# Nanobody substitutions against a Lachnospiraceae GIY-YIG homing endonuclease

Target, a GIY-YIG homing endonuclease from Lachnospiraceae: MANWYKNLYVGETAKGRERKIRHQVNRGRFLPGLYLITYAANEKDQLDIIESRYLVQKRVRNTLPEIIGVAFGYQEALEIVREIAEEAFENTGDCDFRHFLQSNTPRQSSGASNL

Starting nanobody, numbered sequentially along the chain: EVQLVESGGGLVQPGGSLRLSCAASGRTGPIQAMAWFRQAPGQEREFVAGIRLSDGTTLYADSVRGRFTNSRDNSKNTLYLQMNSLRAEDTAVYYCAALIVKVRPEGGRDTGGVYWGQGTLVTVSS

In silico complex, binder last:
Amino acid sequence: MANWYKNLYVGETAKGRERKIRHQVNRGRFLPGLYLITYAANEKDQLDIIESRYLVQKRVRNTLPEIIGVAFGYQEALEIVREIAEEAFENTGDCDFRHFLQSNTPRQSSGASNL
Amino acid sequence: EVQLVESGGGLVQPGGSLRLSCAASGRTGPIQAMAWFRQAPGQEREFVAGIRLSDGTTLYADSVRGRFTNSRDNSKNTLYLQMNSLRAEDTAVYYCAALIVKVRPEGGRDTGGVYWGQGTLVTVSS
Repeated sequence: MANWYKNLYVGETAKGRERKIRHQVNRGRFLPGLYLITYAANEKDQLDIIESRYLVQKRVRNTLPEIIGVAFGYQEALEIVREIAEEAFENTGDCDFRHFLQSNTPRQSSGASNL
Repeated sequence: EVQLVESGGGLVQPGGSLRLSCAASGRTGPIQAMAWFRQAPGQEREFVAGIRLSDGTTLYADSVRGRFTNSRDNSKNTLYLQMNSLRAEDTAVYYCAALIVKVRPEGGRDTGGVYWGQGTLVTVSS
């Protein structure tokens, strides 16, 4: 079973398909063009973008860090990373995404992008 | 390589106004967001106001909402902070910061950097 961030970032084209995405990924399967944003596997880096096709490899599934976001297409995945960076910057003035994400609680927002 | 230069700080009486400017120059890639932070003696640096350059969304700390206005000159990469109805508790060094997001291919690269100016002192005192 994959480990999912509680406030999952969902790309615009992935909205409305979150349940299916979770179902397939939890079973070690993929959707064409689906990318996962995860914590990085090492301490030097903060986030990774992983094409879901690689989930067919047992090594990848067994070492998959917490999934922070989902997107269709690499550009949409990059937009999620940029959104996380903007939020961390506004909150802490730095780029410590892991600290920001681990301390983040959902807020009533005036815009949908504040998840 | 981004250089940020703040200006407009100074001494002002309570109820007064100041306008801070932050000019960004140099080259690294597109600036994703810019913001003002401030730090009073003995306190942690705190967010004041920000703008996301992708869509122009502005954000304000609750302590300054309605008194401060953030704006940007799109043609000059210059961020402004109009500070009205200043209070003694607004006394601080005000810093401009810029967020640059580096595109990384896969695995393990720093996905962003923050650049800071030197700061400009704002003193609100009788």

All structures and binding effects were computed, not measured.

## Mutant 1: L99N and G107W

In the binder's CDR3, L99 packed against target A85, E86 and F89, while G107 grazed target D48. Carrying both substitutions, the modelled complex appeared less stable than with the starting nanobody, which remained the working design. No reliable binding mode emerged. Lost hydrophobic packing or the bulky tryptophan could have been responsible.

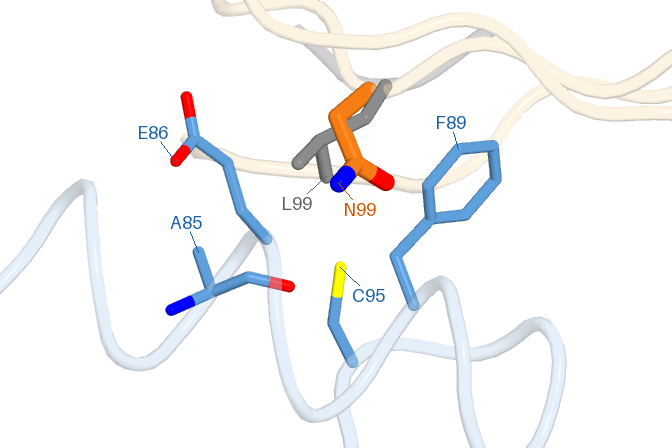
L99N overlaid on the earlier pose near target A85, E86 and F89, with the old side chain gray, the new one orange and target residues blue. In every panel, a dashed line is a polar contact in that particular model; some don't hold up in repeat predictions, and the text doesn't count them.

## Mutant 2: E106Q

E106, in CDR3, had no lasting contact with the target. With glutamine there, the predicted interaction roughly matched that of the working design, which was kept. Q106 only brushed target Y74, so charge at this position seemed to matter little.

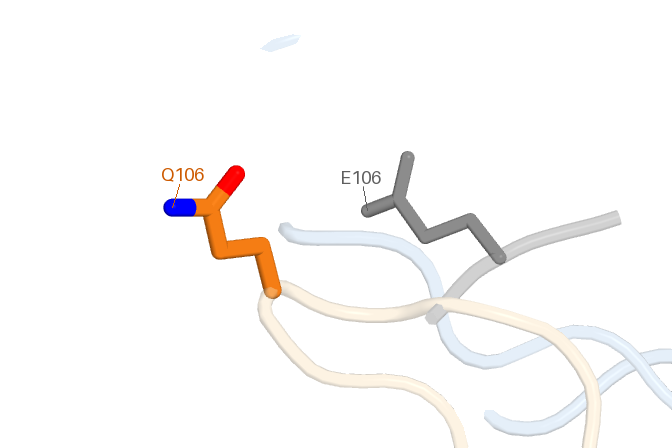
E106Q, with the old binder overlaid on the new pose and no target residue near enough to draw.

## Mutant 3: Q32R and G112E

Q32, in CDR1, lay against target R82 and E86 and hydrogen-bonded to the latter. G112, in CDR3, lightly touched target C95 and F97. Against the working design, predicted binding came out worse, and the pair was dropped. The mutant had no dependable pose. Arginine may have repelled target R82, or glutamate may have fitted poorly beside nonpolar residues.

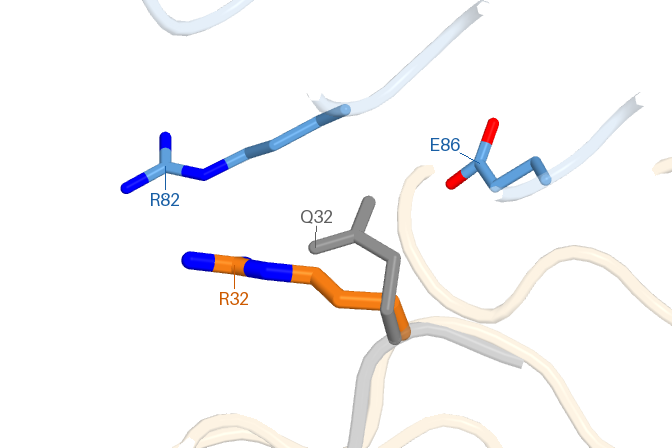
Q32R overlaid on the earlier pose beside target R82 and E86.

## Mutant 4: L59H

L59, in CDR2, rested against target E90. Histidine was predicted to weaken the interaction and was not kept. With no credible pose to inspect, one inference was that leucine fitted the aliphatic stem of that glutamate better than a rigid, polar ring did.

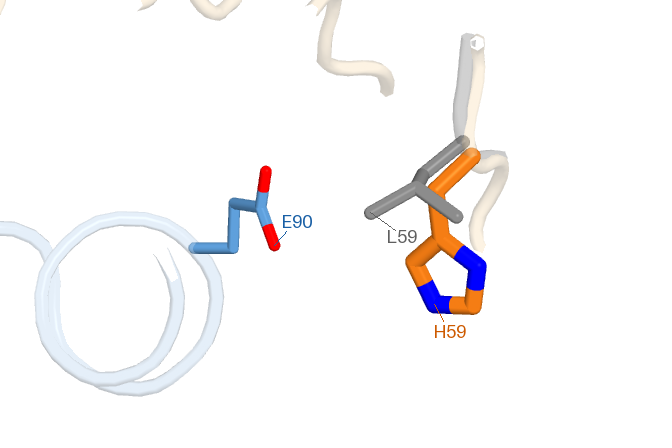
L59H overlaid on the earlier pose beside target E90.

## Mutant 5: L99N

This time the binder's L99, lying on target A85, E86 and F89, was changed alone. The variant lost predicted affinity and was discarded. It found no convincing pose, so asparagine was enough to do harm without G107W, probably by placing a polar amide against a hydrophobic surface.

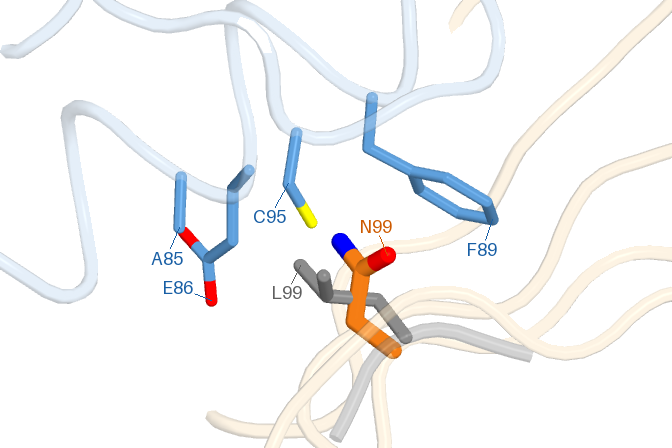
L99N overlaid on the earlier pose near target A85, E86 and F89.

## Mutant 6: A97D

A97, at the base of CDR3, also packed against target F89. Aspartate rendered the modelled binder less sticky toward the target, so alanine stayed. The pose was uncertain, but burying a carboxylate against an aromatic ring would probably cost hydration with little in return.

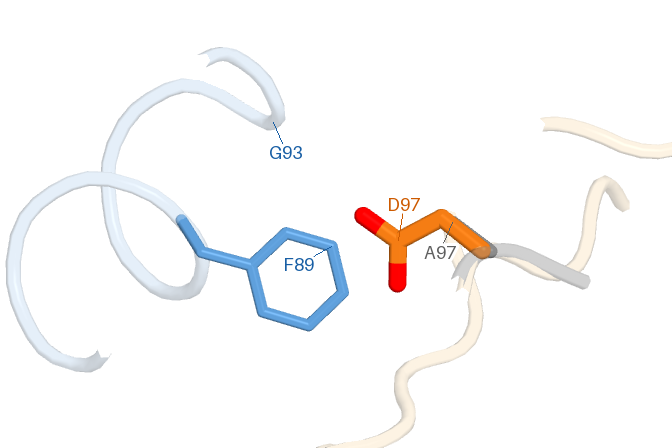
A97D overlaid on the earlier pose near target F89 and G93.

## Mutant 7: G113D

G113, in CDR3, made glancing contact with target C95. Carrying G113D, the modelled complex appeared far more stable, and this mutant became the working design. D113 still only grazed that cysteine, and binder V101 lost its packing against target R82, so the contacts did not explain the gain. Replacing a flexible glycine may have steadied the loop.

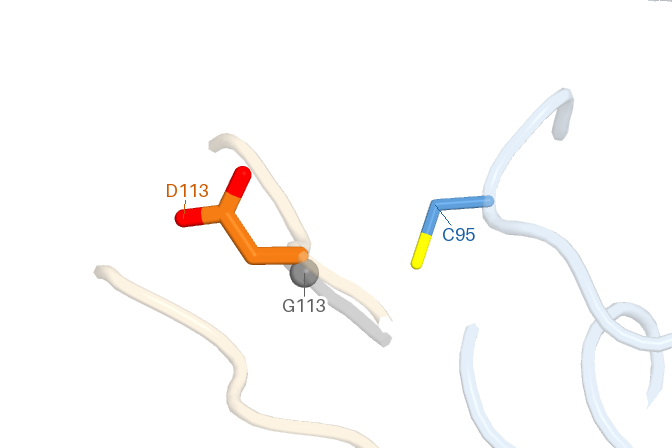
G113D beside target C95.

## Mutant 8: L99N

In the new working design, L99 still covered target A85, E86 and F89. With asparagine there, the predicted interaction was far weaker, and the substitution was rejected. Again no reliable pose formed, suggesting that G113D could not make up for the missing leucine.

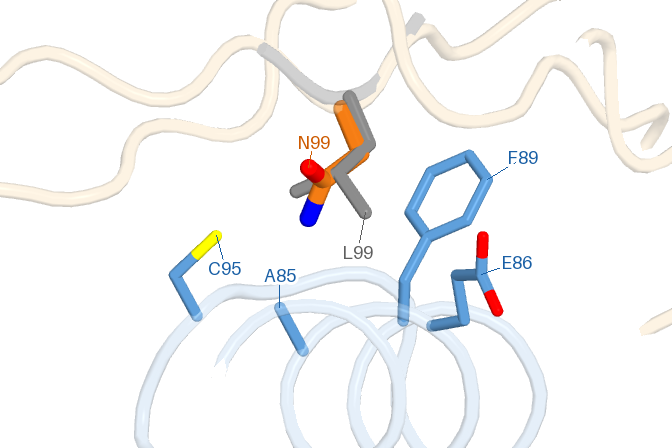
L99N overlaid on the earlier pose near target A85, F89 and C95.

## Mutant 9: V114P

V114, late in CDR3, packed against target F89, G93, D94 and C95. Computed binding was far worse than for the working design, so valine was retained. No trustworthy pose was found. Proline lacks a backbone NH and restricts the chain, which may have distorted this closely fitted segment.

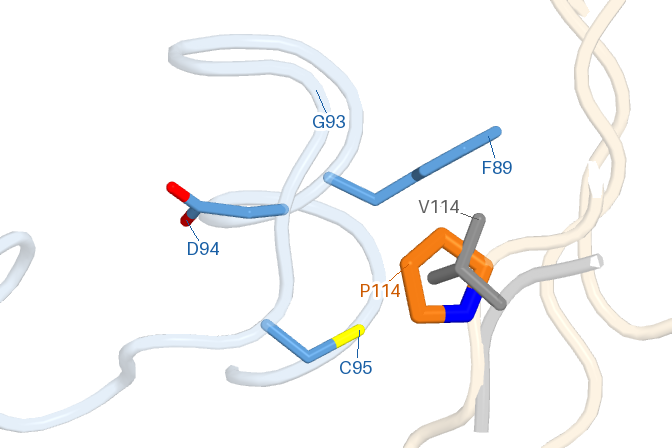
V114P near target F89, G93, D94 and C95.

## Mutant 10: L99E

Glutamate replaced the binder's leucine that lay over target A85, E86 and F89. It was predicted to weaken the interaction greatly and was dropped. The mutant had no settled pose. Like asparagine, glutamate probably suited the nonpolar contact poorly, and it may also have repelled target E86.

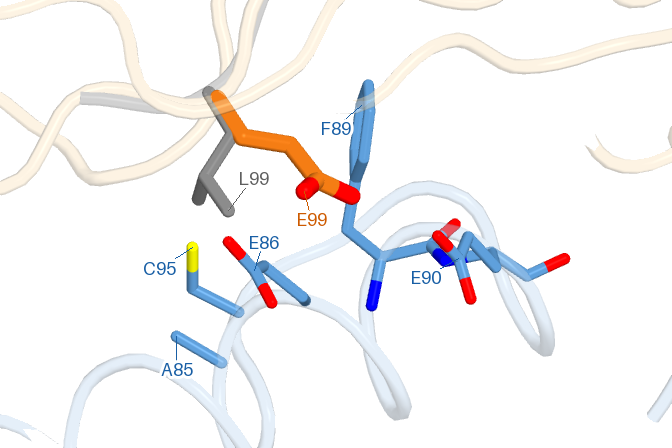
L99E overlaid on the earlier pose near target A85, E86, F89 and E90.

## Mutant 11: T111N

T111, in CDR3, had no persistent target contact in the working design. The T111N variant gained predicted affinity and became the working design. N111 hydrogen-bonded to the backbone of target L47 and packed against target V81 and F97. Its amide apparently reached a partner that the shorter threonine had missed.

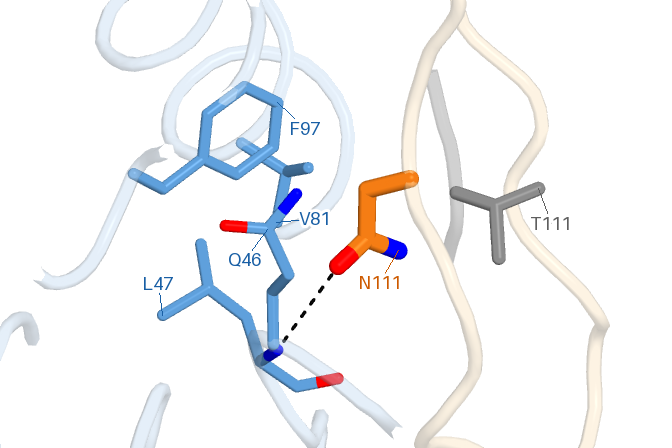
T111N among target Q46, L47, V81 and F97.

## Mutant 12: D113M and V114N

In CDR3, D113 skimmed target C95, while V114 sat against target F89, G93 and D94. Together the substitutions rendered the modelled binder far less sticky, and neither was kept. There was no dependable pose. Losing the earlier benefit of aspartate, putting an amide against target F89, or both could account for this.

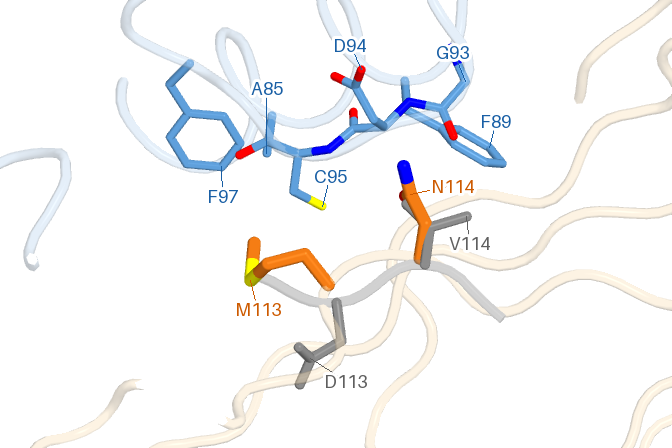
D113M and V114N overlaid on the earlier pose near target F89, G93, D94 and C95.

## Mutant 13: Q32W

The binder's Q32 still touched target R82 and hydrogen-bonded to target E86. Carrying Q32W, the modelled complex appeared far less stable, and the working design stood. No convincing pose emerged. A large indole was probably a poor match for this charged patch.

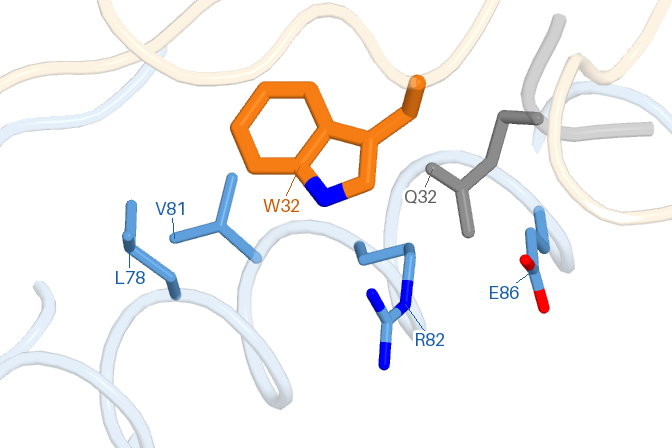
Q32W near target L78, V81, R82 and E86.

## Mutant 14: T57S

T57, in CDR2, made no regular contact with the target. With serine, the predicted interaction was about as strong as before, and the substitution was not adopted. S57 found no steady partner either. Binder R65 lost its packing against target L115, apparently at little cost.

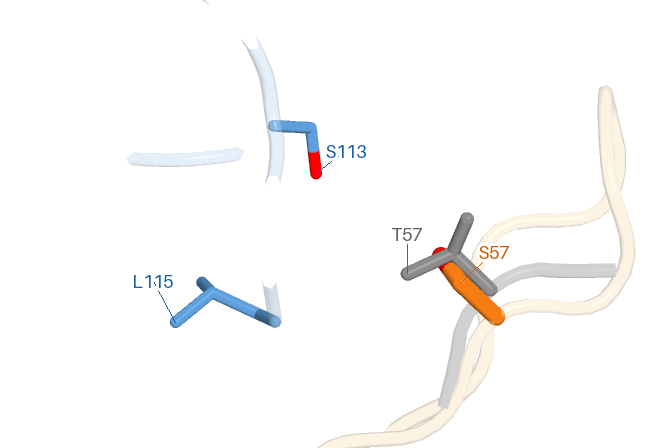
T57S near target S113 and L115.

## Mutant 15: Q32D and D110A

Q32 in CDR1 contacted target R82 and E86, while D110 in CDR3 only brushed target D45 and Q46. Predicted binding was far better than for the working design, and both substitutions were carried forward.

D32 formed a salt bridge with target R82. A110 packed against target L47 and V81 and made backbone-to-backbone hydrogen bonds with target Q46 and L47. Binder G108 gained a similar bond with target I49, and binder N111 now packed against and hydrogen-bonded to target D45. Removing a negative charge near that aspartate may have let CDR3 settle along the target strand, though neither substitution was tested alone.

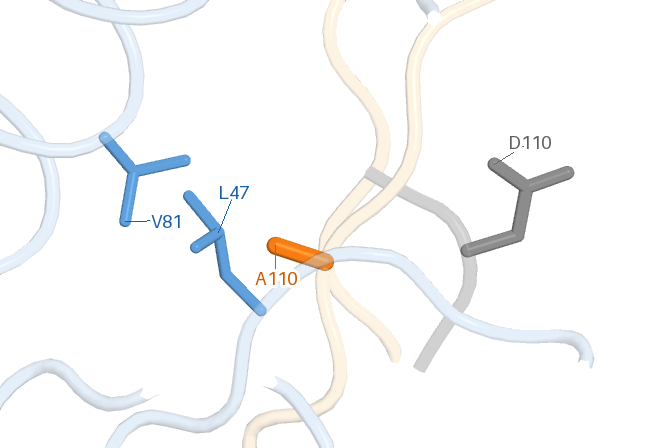
D110A beside target L47 and V81, with the old binder overlaid on the new pose.

## Mutant 16: S54R and G112S

S54 in CDR2 lightly touched target R82 and E86, as G112 in CDR3 did target C95 and F97. The pair was predicted to weaken the interaction and was dropped. R54 formed a salt bridge with target E86 but also pressed against the like-charged target R82, while S112 packed on target F97. Repulsion or the loss of glycine may have outweighed the added contacts.

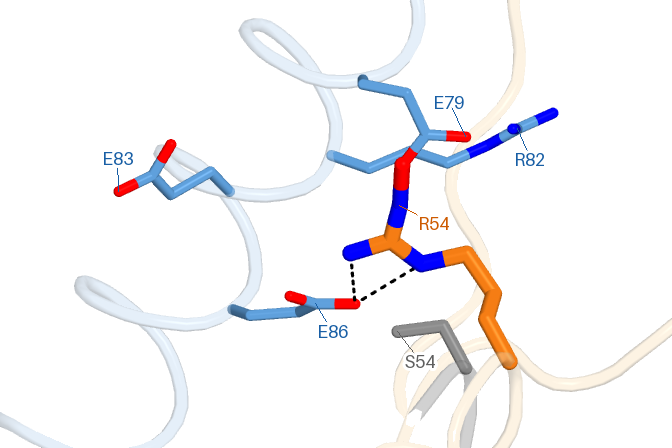
S54R near target E79, R82, E83 and E86.

## Mutant 17: G112I

The binder's G112, grazing target C95 and F97, was changed alone. The variant lost much predicted affinity, so glycine stayed. I112 packed against target L47, A85, C95 and F97 and made a backbone hydrogen bond to target Q46. Binder R109 traded packing on target D45 for a salt bridge with target D48. However, binder A110 lost its backbone bond to target Q46, and binder N111 its bond to target D45. The added bulk seemed to shift the loop out of a more favorable arrangement.

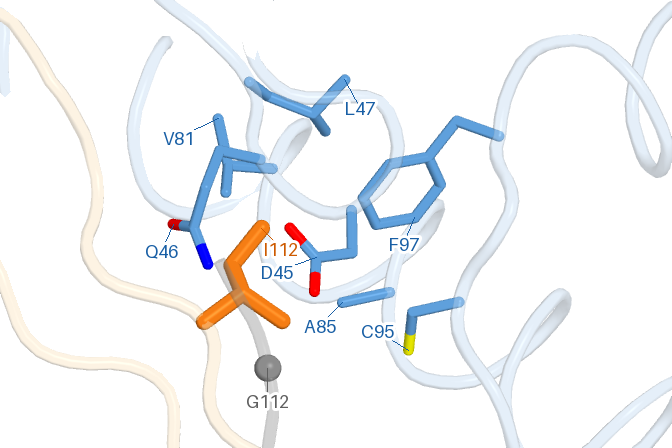
G112I among target Q46, L47, A85, C95 and F97.

## The resulting design and the target's preferences

The best design carried Q32D, D110A, T111N and G113D. It had a confidently modelled interface and was predicted to bind far better than the starting nanobody.

Final sequence: EVQLVESGGGLVQPGGSLRLSCAASGRTGPIDAMAWFRQAPGQEREFVAGIRLSDGTTLYADSVRGRFTNSRDNSKNTLYLQMNSLRAEDTAVYYCAALIVKVRPEGGRANGDVYWGQGTLVTVSS

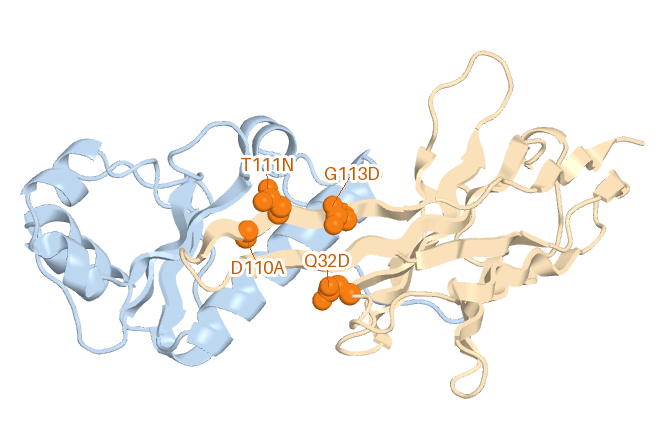
The final complex, with the target pale blue, the binder pale orange and side chains that differ from the start as orange spheres.

The predictions favored a nonpolar cradle for target F89, formed by binder A33, A35, F37, A97, L99 and V114. Leucine at 99, alanine at 97 and valine at 114 were worth preserving, as the polar, charged or proline replacements tried there all fared worse.

On the charged face of the same target helix, the favored design paired binder D32 with target R82 and binder R52 with target E86 and E90, with binder L59 also resting on E90. Tryptophan at binder position 32 and histidine at 59 were disfavored, as were both double mutants that put arginine near target R82.

Along target D45 to I49, the models favored backbone pairing through binder G108 and a small, uncharged A110, supported by hydrogen bonds from N111 and a salt bridge from R104 to target D45. They also preferred aspartate at binder position 113, for reasons the contacts left open, and glycine at 112, where every mutant carrying a side chain was predicted to bind less well, even when it added contacts.